Mutating a minibinder against a Haloarcula PadR family regulator

The surface that the binder covers on this PadR family transcriptional regulator, from an unclassified Haloarcula, is formed by two helices, neighboring strands and several loops. It mixes basic side chains with tyrosines, aliphatic patches and exposed backbone. All structures and outcomes here are model predictions, not experimental results.

The target sequence is: MPSQRELLLMLFEESEQHKIEGRTRLQKLVFLVQQLWDQSDSEVFNFEPYDYGPFSADILHELDHMEEDGLIEEQVTRLPKGKKYTYTLTDQGEQYLSETSDVSDGEIGSVVQRVISQFDSMPISRLLEYVYNKFPDYTVNSKL

The 70-residue starting binder is: SLFDNPNSDDYGDLKEEFERVTGSLNLSIMDRIRYFREAKGLSARTFADIAMILARAYGLTEADYFEILQ

Predicted starting complex, target first:
């Protein structure tokens, strides 16, 4: 079982240019890894049904800690109607992951690779379409 | 209310896509949101959530949101 930090670092390492654009994308990618890694009896992040699909506040808290420790960099892009957050793995973060003992069952790395390969290139609207239709129990707006 | 979500800033990538797809259209915000559904082929379930995010971002009322869903 990877730690919360290890799971996030694996996602960043597998992503194109070691970069994930958008908190919504990151949330859904982590969710998909946990759902598709069907053999775990424990969740790394606790996801709850939310207005806009599955959400875990602990992801955001861990990202803050990882940035404070220099393992990732956060960039904020201002938009006409809000902000976009982009996260990039640092050399320190890559080294941290390479030095952490592998306590996972070995399958989680393959799942992370598959999730990134299949979903990270999707426009966010298509990613949300997949998640909301595949996992309807995680949406609370279903009665609209 | 559905419009009191504290995580509204977490959808910047969606807002960016919306502007890229609809920003050059000479349409109202409500019509741009309707257009976005058709352009992306969104199911009713997904559209209900995406339209809520966009309605909040563009300062639409809850009544406007429910009209979009009609």
């Amino acid at each position: 079982m990877p730690s919360q930090r290890e799971l996030l670092l694996m996602l960043f390492e597998e992503s194109e240019q070691h970069k994930i654009e958008g908190r919504t994308r990151l949330q859904k990618l982590v969710f998909l890894v946990q759902q598709l890694w069907d053999q775990s009896d424990s969740e790394v992040f606790n996801f709850e049904p939310y207005d806009y699909g599955p959400f875990s506040a602990d992801i955001l808290h861990e990202l803050d800690h990882m940035e404070e420790d220099g393992l990732i960099e956060e960039q904020v892009t201002r938009l006409p109607k809000g902000k976009k957050y982009t996260y990039t793995l640092t050399d320190q973060g890559e080294q941290y992951l390479s030095e952490t003992s592998d306590v996972s069952d070995g399958e989680i790395g393959s799942v992370v690779q598959r999730v990134i390969s299949q979903f990270d290139s999707m426009p966010i609207s298509r990613l949300l379409e997949y998640v909301y239709n595949k996992f309807p129990d995680y949406t609370v707006n279903s009665k609209l | 209310s559905l419009f009191d979500n504290p995580n509204s800033d977490d959808y910047g990538d969606l807002k960016e896509e919306f502007e890229r797809v609809t920003g050059s259209l000479n349409l109202s915000i409500m019509d741009r949101i309707r257009y976005f559904r058709e352009a992306k082929g969104l199911s009713a379930r997904t559209f209900a959530d995406i339209a809520m995010i966009l309605a909040r971002a563009y300062g639409l009322t809850e009544a406007d949101y429910f009209e979009i869903l009609q």

Each step places mutations in the template, the best binder so far, and compares the variant with it.

The first step makes E17L and I53W. Binder Glu17, in helix 1, hydrogen-bonds to target Ser125 and the backbone of Ile124 and Ser125, while Ile53, in helix 3, rests on target Tyr52. The probable effect on binding is a large impairment. The variant finds no reliable placement. Leucine cannot make glutamate's hydrogen bonds and tryptophan may be too bulky, so either could be responsible.

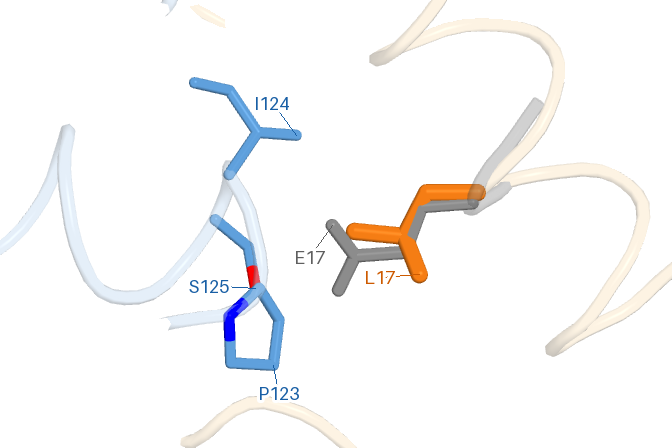
E17L, overlaid on the template's pose near target Pro123, Ile124 and Ser125, with the old side chain gray, the new one orange and target residues blue. These views use one predicted model apiece and draw its polar contacts as dashes; only those that persist from model to model count as bonds in the text.

Next come Y11D and K40R. Binder Tyr11 lies against target Thr24 and Tyr52, bonding to the latter's backbone, and Lys40, in helix 2, grazes target Ser125. The variant's engagement with the target likely intensifies greatly, and it becomes the template. Asp11 only brushes target Lys83, but binder Gly12 now pairs with that residue backbone to backbone, and binder Arg40 and Gly41 bond through their backbones to target Arg126. Removing the ring may let helix 1 settle, though neither mutation is tested alone.

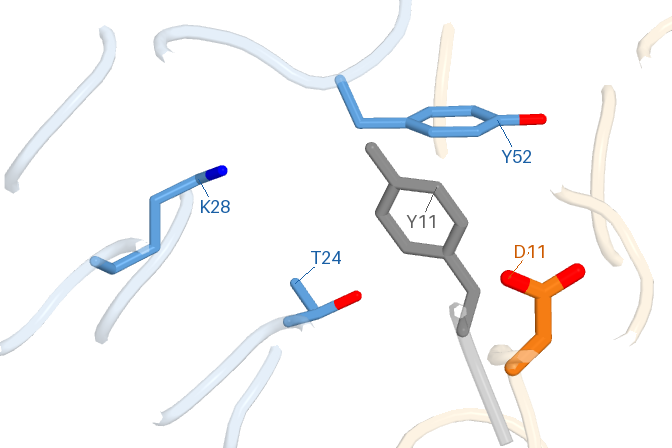
Y11D with target Thr24, Lys28 and Tyr52.

L2E, D13A and S43L follow. Binder Leu2 touches target Leu144, Asp13 forms a salt bridge with target Arg25, and Ser43 hydrogen-bonds to target Glu129. Once these are introduced, the binder is predicted to become much weaker. Glu2 has no lasting partner, Ala13 merely contacts target Ile124, and Leu43 retains only its backbone bond. The newly gained bonds from binder Gly12 and Gly41 also vanish, suggesting cumulative damage.

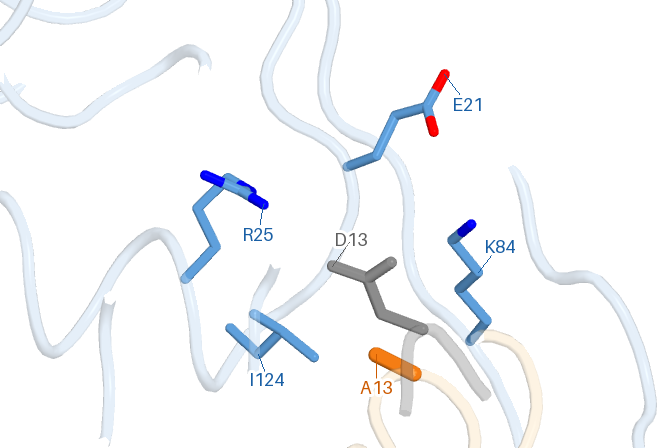
D13A with target Glu21, Arg25, Lys84 and Ile124.

The next step combines D49S and M52R in helix 3. Binder Asp49 leans on and hydrogen-bonds to target Tyr132, and Met52 contacts target Tyr52. The model suggests that affinity stays about where it was, so the template stands. Ser49 still touches Tyr132 and bonds to the backbone of target Asp51, with which Arg52 forms a salt bridge. These gains may simply offset the losses.

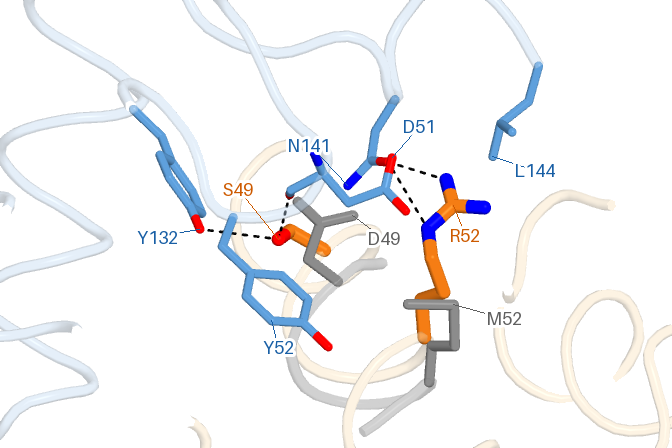
D49S and M52R with target Asp51, Tyr52, Tyr132 and Asn141.

Now N5R, N7D and A57R enter together. Binder Asn5 and Ala57 skim target Asp51 and Lys81, respectively, while Asn7 sits against target Tyr50 and Tyr52. The result is likely a poorer binder than the template. Arg5 pairs with Asp51, but Asp7 leaves the tyrosines and Arg57 hardly reaches Lys81. A salt bridge from a probably mobile loop may not repay the lost packing.

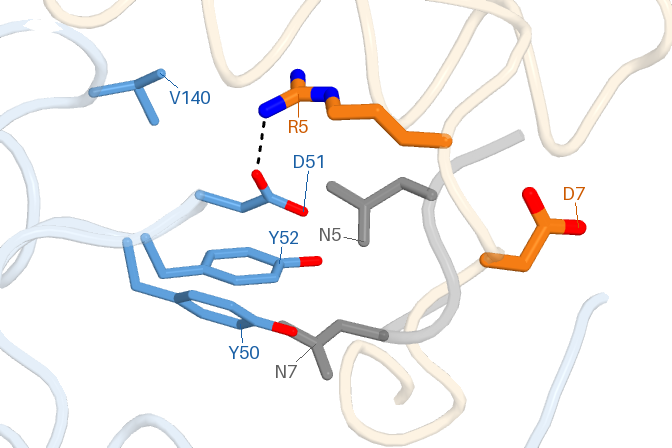
N5R and N7D with target Tyr50, Asp51 and Tyr52.

L14Y and E17S both alter helix 1. Binder Leu14 meets target Ile124, and Glu17 touches target Pro123 while bonding to Ile124 and Ser125. A severe impairment of binding is probable. No dependable pose emerges. Serine is presumably too short to replace glutamate, and tyrosine may crowd the leucine's site.

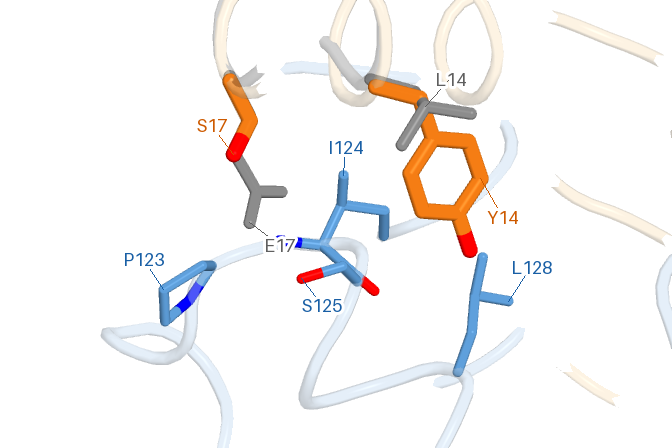
E17S and L14Y, overlaid on the template's pose near target Pro123, Ile124, Ser125 and Leu128.

E16I and E17D change adjacent acids. Binder Glu16 forms a salt bridge with target Lys84, and Glu17 holds the same contacts as before. Engagement with the target likely fades. Ile16 touches Lys84 without a charge to offer, and Asp17 keeps its bonds to target Ser125 but misses the Ile124 backbone. The milder penalty than with leucine or serine fits a need for a carboxylate at 17, although the accompanying mutations differ.

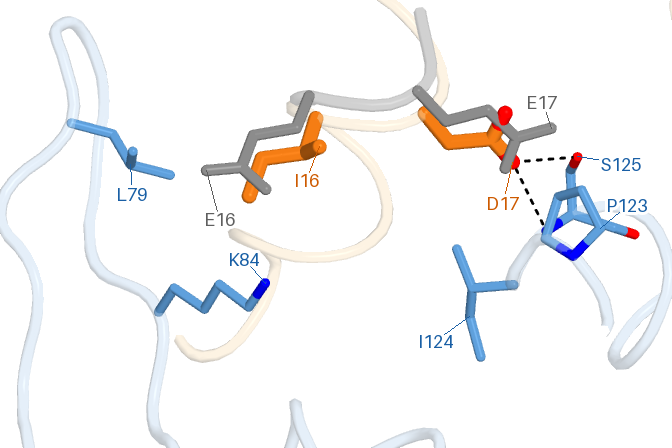
E17D and E16I with target Lys84, Pro123, Ile124 and Ser125.

N7F and D10V lie in the binder's opening loop. Asn7 contacts target Tyr50 and Tyr52, and Asp10 lies along target Arg23 and Tyr85, bonding to the Arg23 backbone. With both in place, the binder is expected to be weaker. Phe7 spreads over the tyrosines and target Asp51, but Val10 only grazes Tyr52. The added aromatic surface apparently cannot replace aspartate's polar grip.

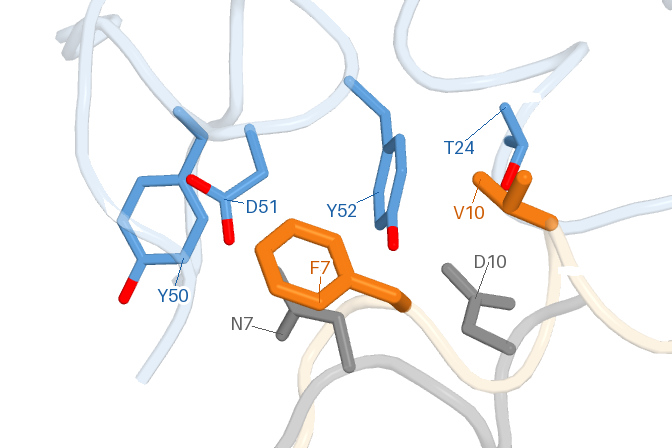
D10V and N7F, with the old binder overlaid on the new pose, near target Thr24, Tyr50, Asp51 and Tyr52.

Another step pairs L14V with R40D. Binder Leu14 packs against target Ile124, and the Arg40 backbone bonds to target Arg126. The model puts affinity far lower than before. Val14 touches target Ile124 and Tyr52, and Asp40 bonds to Ser125 instead of Arg126. Binder Asp13 also loses its salt bridge to target Arg25, so a subtle shift of helix 1 may contribute.

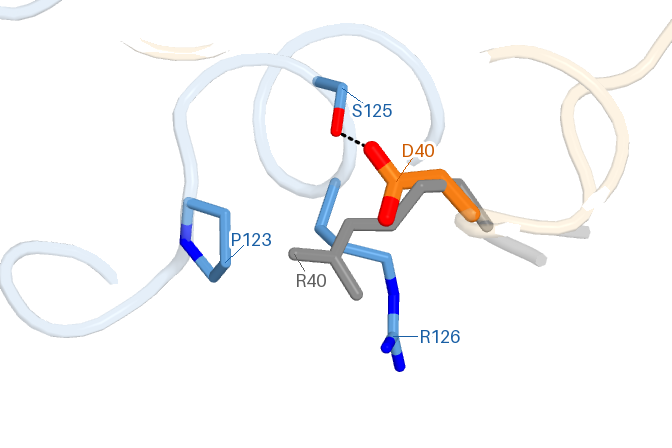
R40D with target Pro123, Ser125 and Arg126.

K15S and A57L both face target Lys81. Binder Lys15 touches it and bonds to its backbone, whereas Ala57 scarcely reaches it. This is likely a better binder than the template, and replaces it. Ser15 preserves both interactions, Leu57 packs against Lys81, and binder Asp10 gains a bond to the target Tyr85 backbone. Removing a like charge and adding nonpolar bulk could each help, since much of a lysine is hydrocarbon.

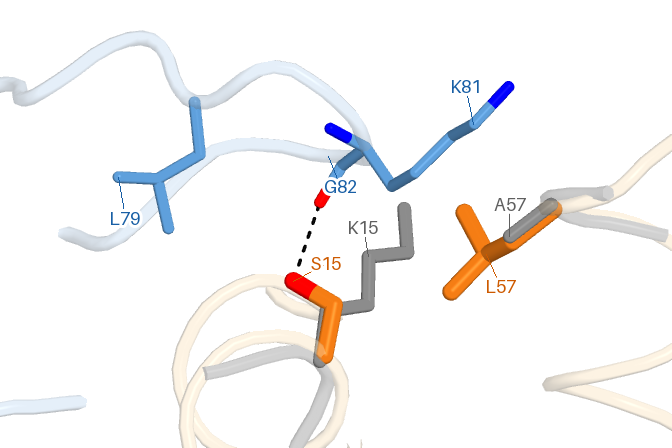
K15S and A57L with target Leu79, Lys81 and Gly82.

D9E, M52R and F66E are then made together. Binder Asp9 rests on target Lys83, while Met52 and Phe66 have no persistent target contact in this template. An improvement in binding is probable, and all three are carried forward. Glu9 forms a salt bridge with target Lys28 and nestles against Gln27, Tyr52 and Phe55. Binder Arg52 and Glu66 make no lasting contact, so glutamate's longer reach is the most visible explanation, though it is not isolated.

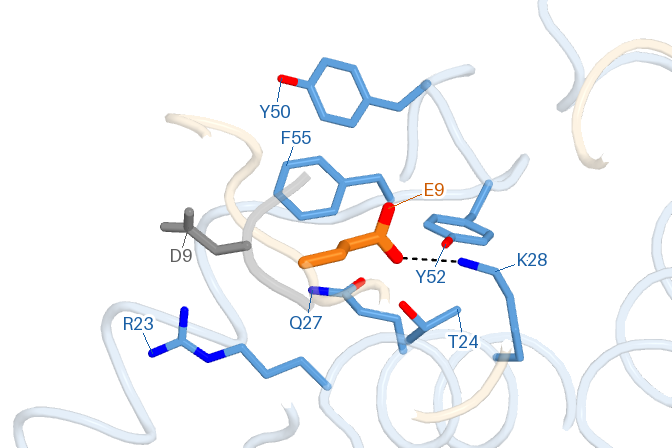
D9E, with the old binder overlaid on the new pose, near target Gln27, Lys28, Tyr52 and Phe55.

E16K and D49W come next. Binder Glu16 touches target Leu79 and pairs with Lys84, and Asp49 hydrogen-bonds to target Tyr132 and Asn141. The variant's hold on the target likely slackens. Lys16 brings positive charge close to Lys84, and Trp49 trades hydrogen bonds for packing on target Tyr132 and Val140. Repulsion is a plausible cause, as the earlier loss of Glu16 also accompanied a decline.

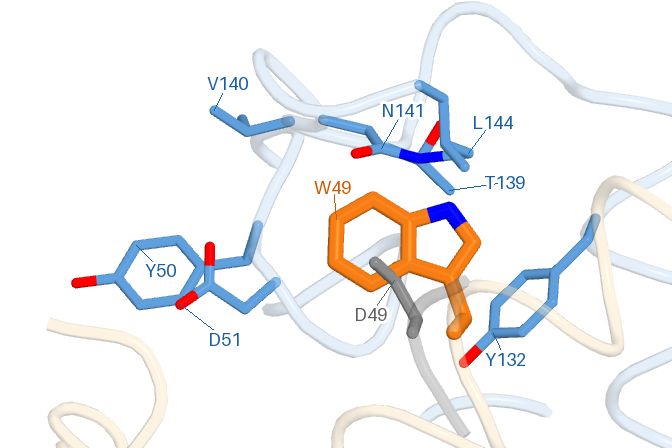
D49W with target Tyr132, Val140 and Asn141.

The following step makes D10Q and E17S. Binder Asp10 now bonds to the backbones of target Arg23, Thr24 and Tyr85 and to the Thr24 side chain, while Glu17 grips target Ile124 and Ser125. Once these are introduced, a far weaker binder is predicted. The pose moves: Gln10 keeps only its backbone bond to Thr24 and turns toward target Tyr52 and Phe55, and Ser17 just brushes Ile124. Binder Glu9 also loses target Lys28, suggesting that the replaced acids help position their neighbors.

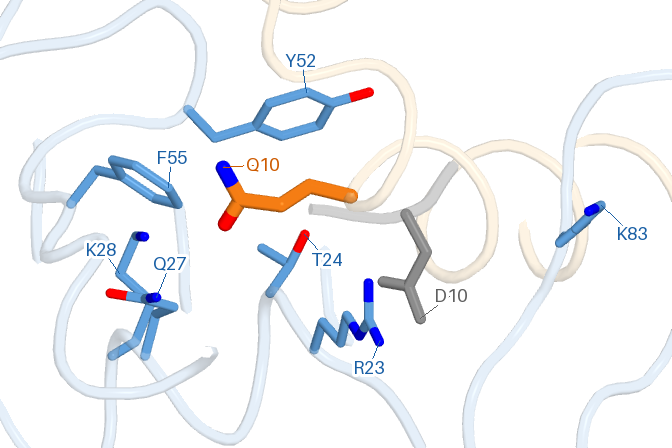
D10Q with target Arg23, Thr24, Tyr52 and Phe55.

L14I and L42R replace leucines. Binder Leu14 contacts target Ile124, and Leu42, in the loop after helix 2, contacts target Ser125. The model suggests that affinity ends up much lower than before. Ile14 still meets Ile124, and Arg42 touches Ser125 and Glu129, which hardly explains the drop. However, binder Asp13 abandons target Arg25 for Lys84, and binder Phe36 leaves Ser125. As with valine, branching near the backbone at 14 may disturb the fit.

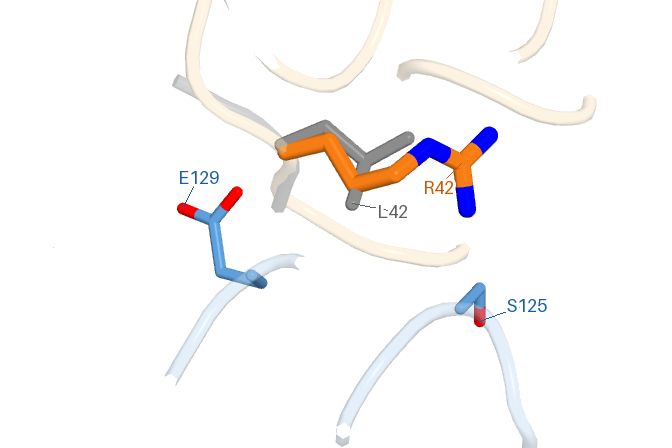
L42R with target Ser125 and Glu129.

R45K and D49Q return to helix 3. Binder Arg45 lies on target Tyr132 and Pro136, and Asp49 bonds to target Tyr132 and Asn141. The variant is likely on par with the template, which is retained. Both new residues touch Tyr132, and Gln49 bonds to the target Val140 backbone. Like serine earlier, glutamine finds another partner, so this position seems tolerant of polar side chains.

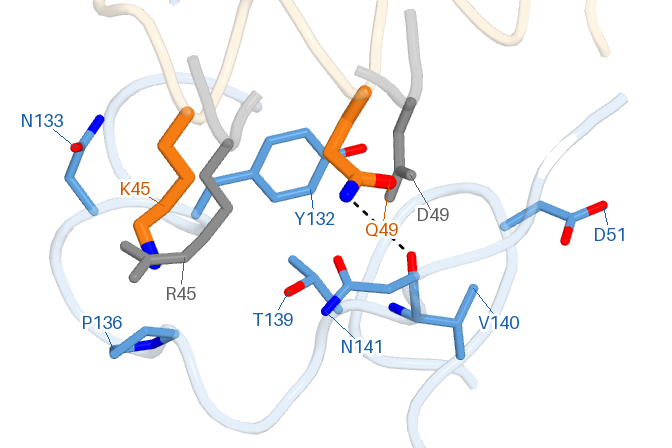
D49Q and R45K with target Tyr132, Pro136, Val140 and Asn141.

Next are N7K and R52H. Binder Asn7 now only skims target Tyr50, Asp51 and Tyr52, and Arg52 has no regular partner. For binding, the pair is probably a wash and is not kept. Lys7 reaches target His61 and forms a salt bridge with Asp64, while His52 remains unengaged. Again, a new charge pair from this end of the binder seems to add little.

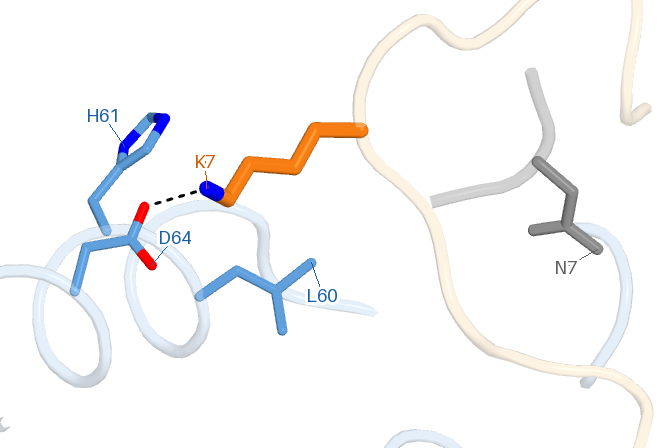
N7K, with the old binder overlaid on the new pose, near target Leu60, His61 and Asp64.

S1M and T46Q are tried together. Binder Ser1 has no stable target contact, whereas Thr46 fits against target Leu128, Glu129 and Tyr132 and hydrogen-bonds to Glu129. Engagement with the target likely weakens. Met1 stays free, Gln46 merely touches Glu129, and the pose shifts, separating binder Glu9 from target Lys28. Glutamine is probably too long for the space threonine fills.

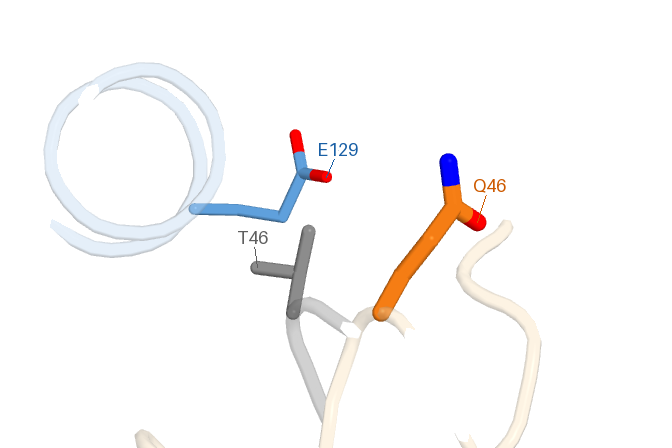
T46Q, with the old binder overlaid on the new pose, near target Glu129.

The best design carries D9E, Y11D, K15S, K40R, M52R, A57L and F66E. It has a confidently modelled interface and is predicted to bind far better than the starting binder.

Its sequence is: SLFDNPNSEDDGDLSEEFERVTGSLNLSIMDRIRYFREARGLSARTFADIARILARLYGLTEADYEEILQ

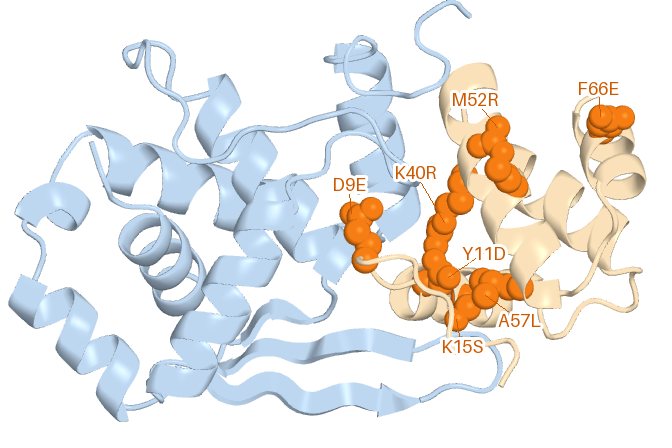
The final complex, with the target pale blue, the binder pale orange and side chains that differ from the start as orange spheres.

The predictions favor a binder with precisely placed acids in its opening loop and first helix. Glu9, Asp13 and Glu16 meet target Lys28, Arg25 and Lys84, respectively. Asp10 bonds to the target backbone around Thr24 and Tyr85, and Glu17 to that of Ile124 and Ser125, where a helix begins and exposed amide groups would suit a carboxylate. The binder also does best with leucine at 14 against target Ile124, and with Ser43 and compact Thr46 bonding to target Glu129.

The favored combinations include aspartate at binder position 11 with arginine at 40, and serine at 15 with leucine at 57 beside target Lys81. Binder positions 49 and 52 appear more forgiving. Because mutations were made in groups, individual assignments remain inferences, but the predictions argue against neutralizing or reversing those acids, shortening Glu17, replacing Leu14 or enlarging Thr46, and against expecting much from extra salt bridges near the binder's N terminus.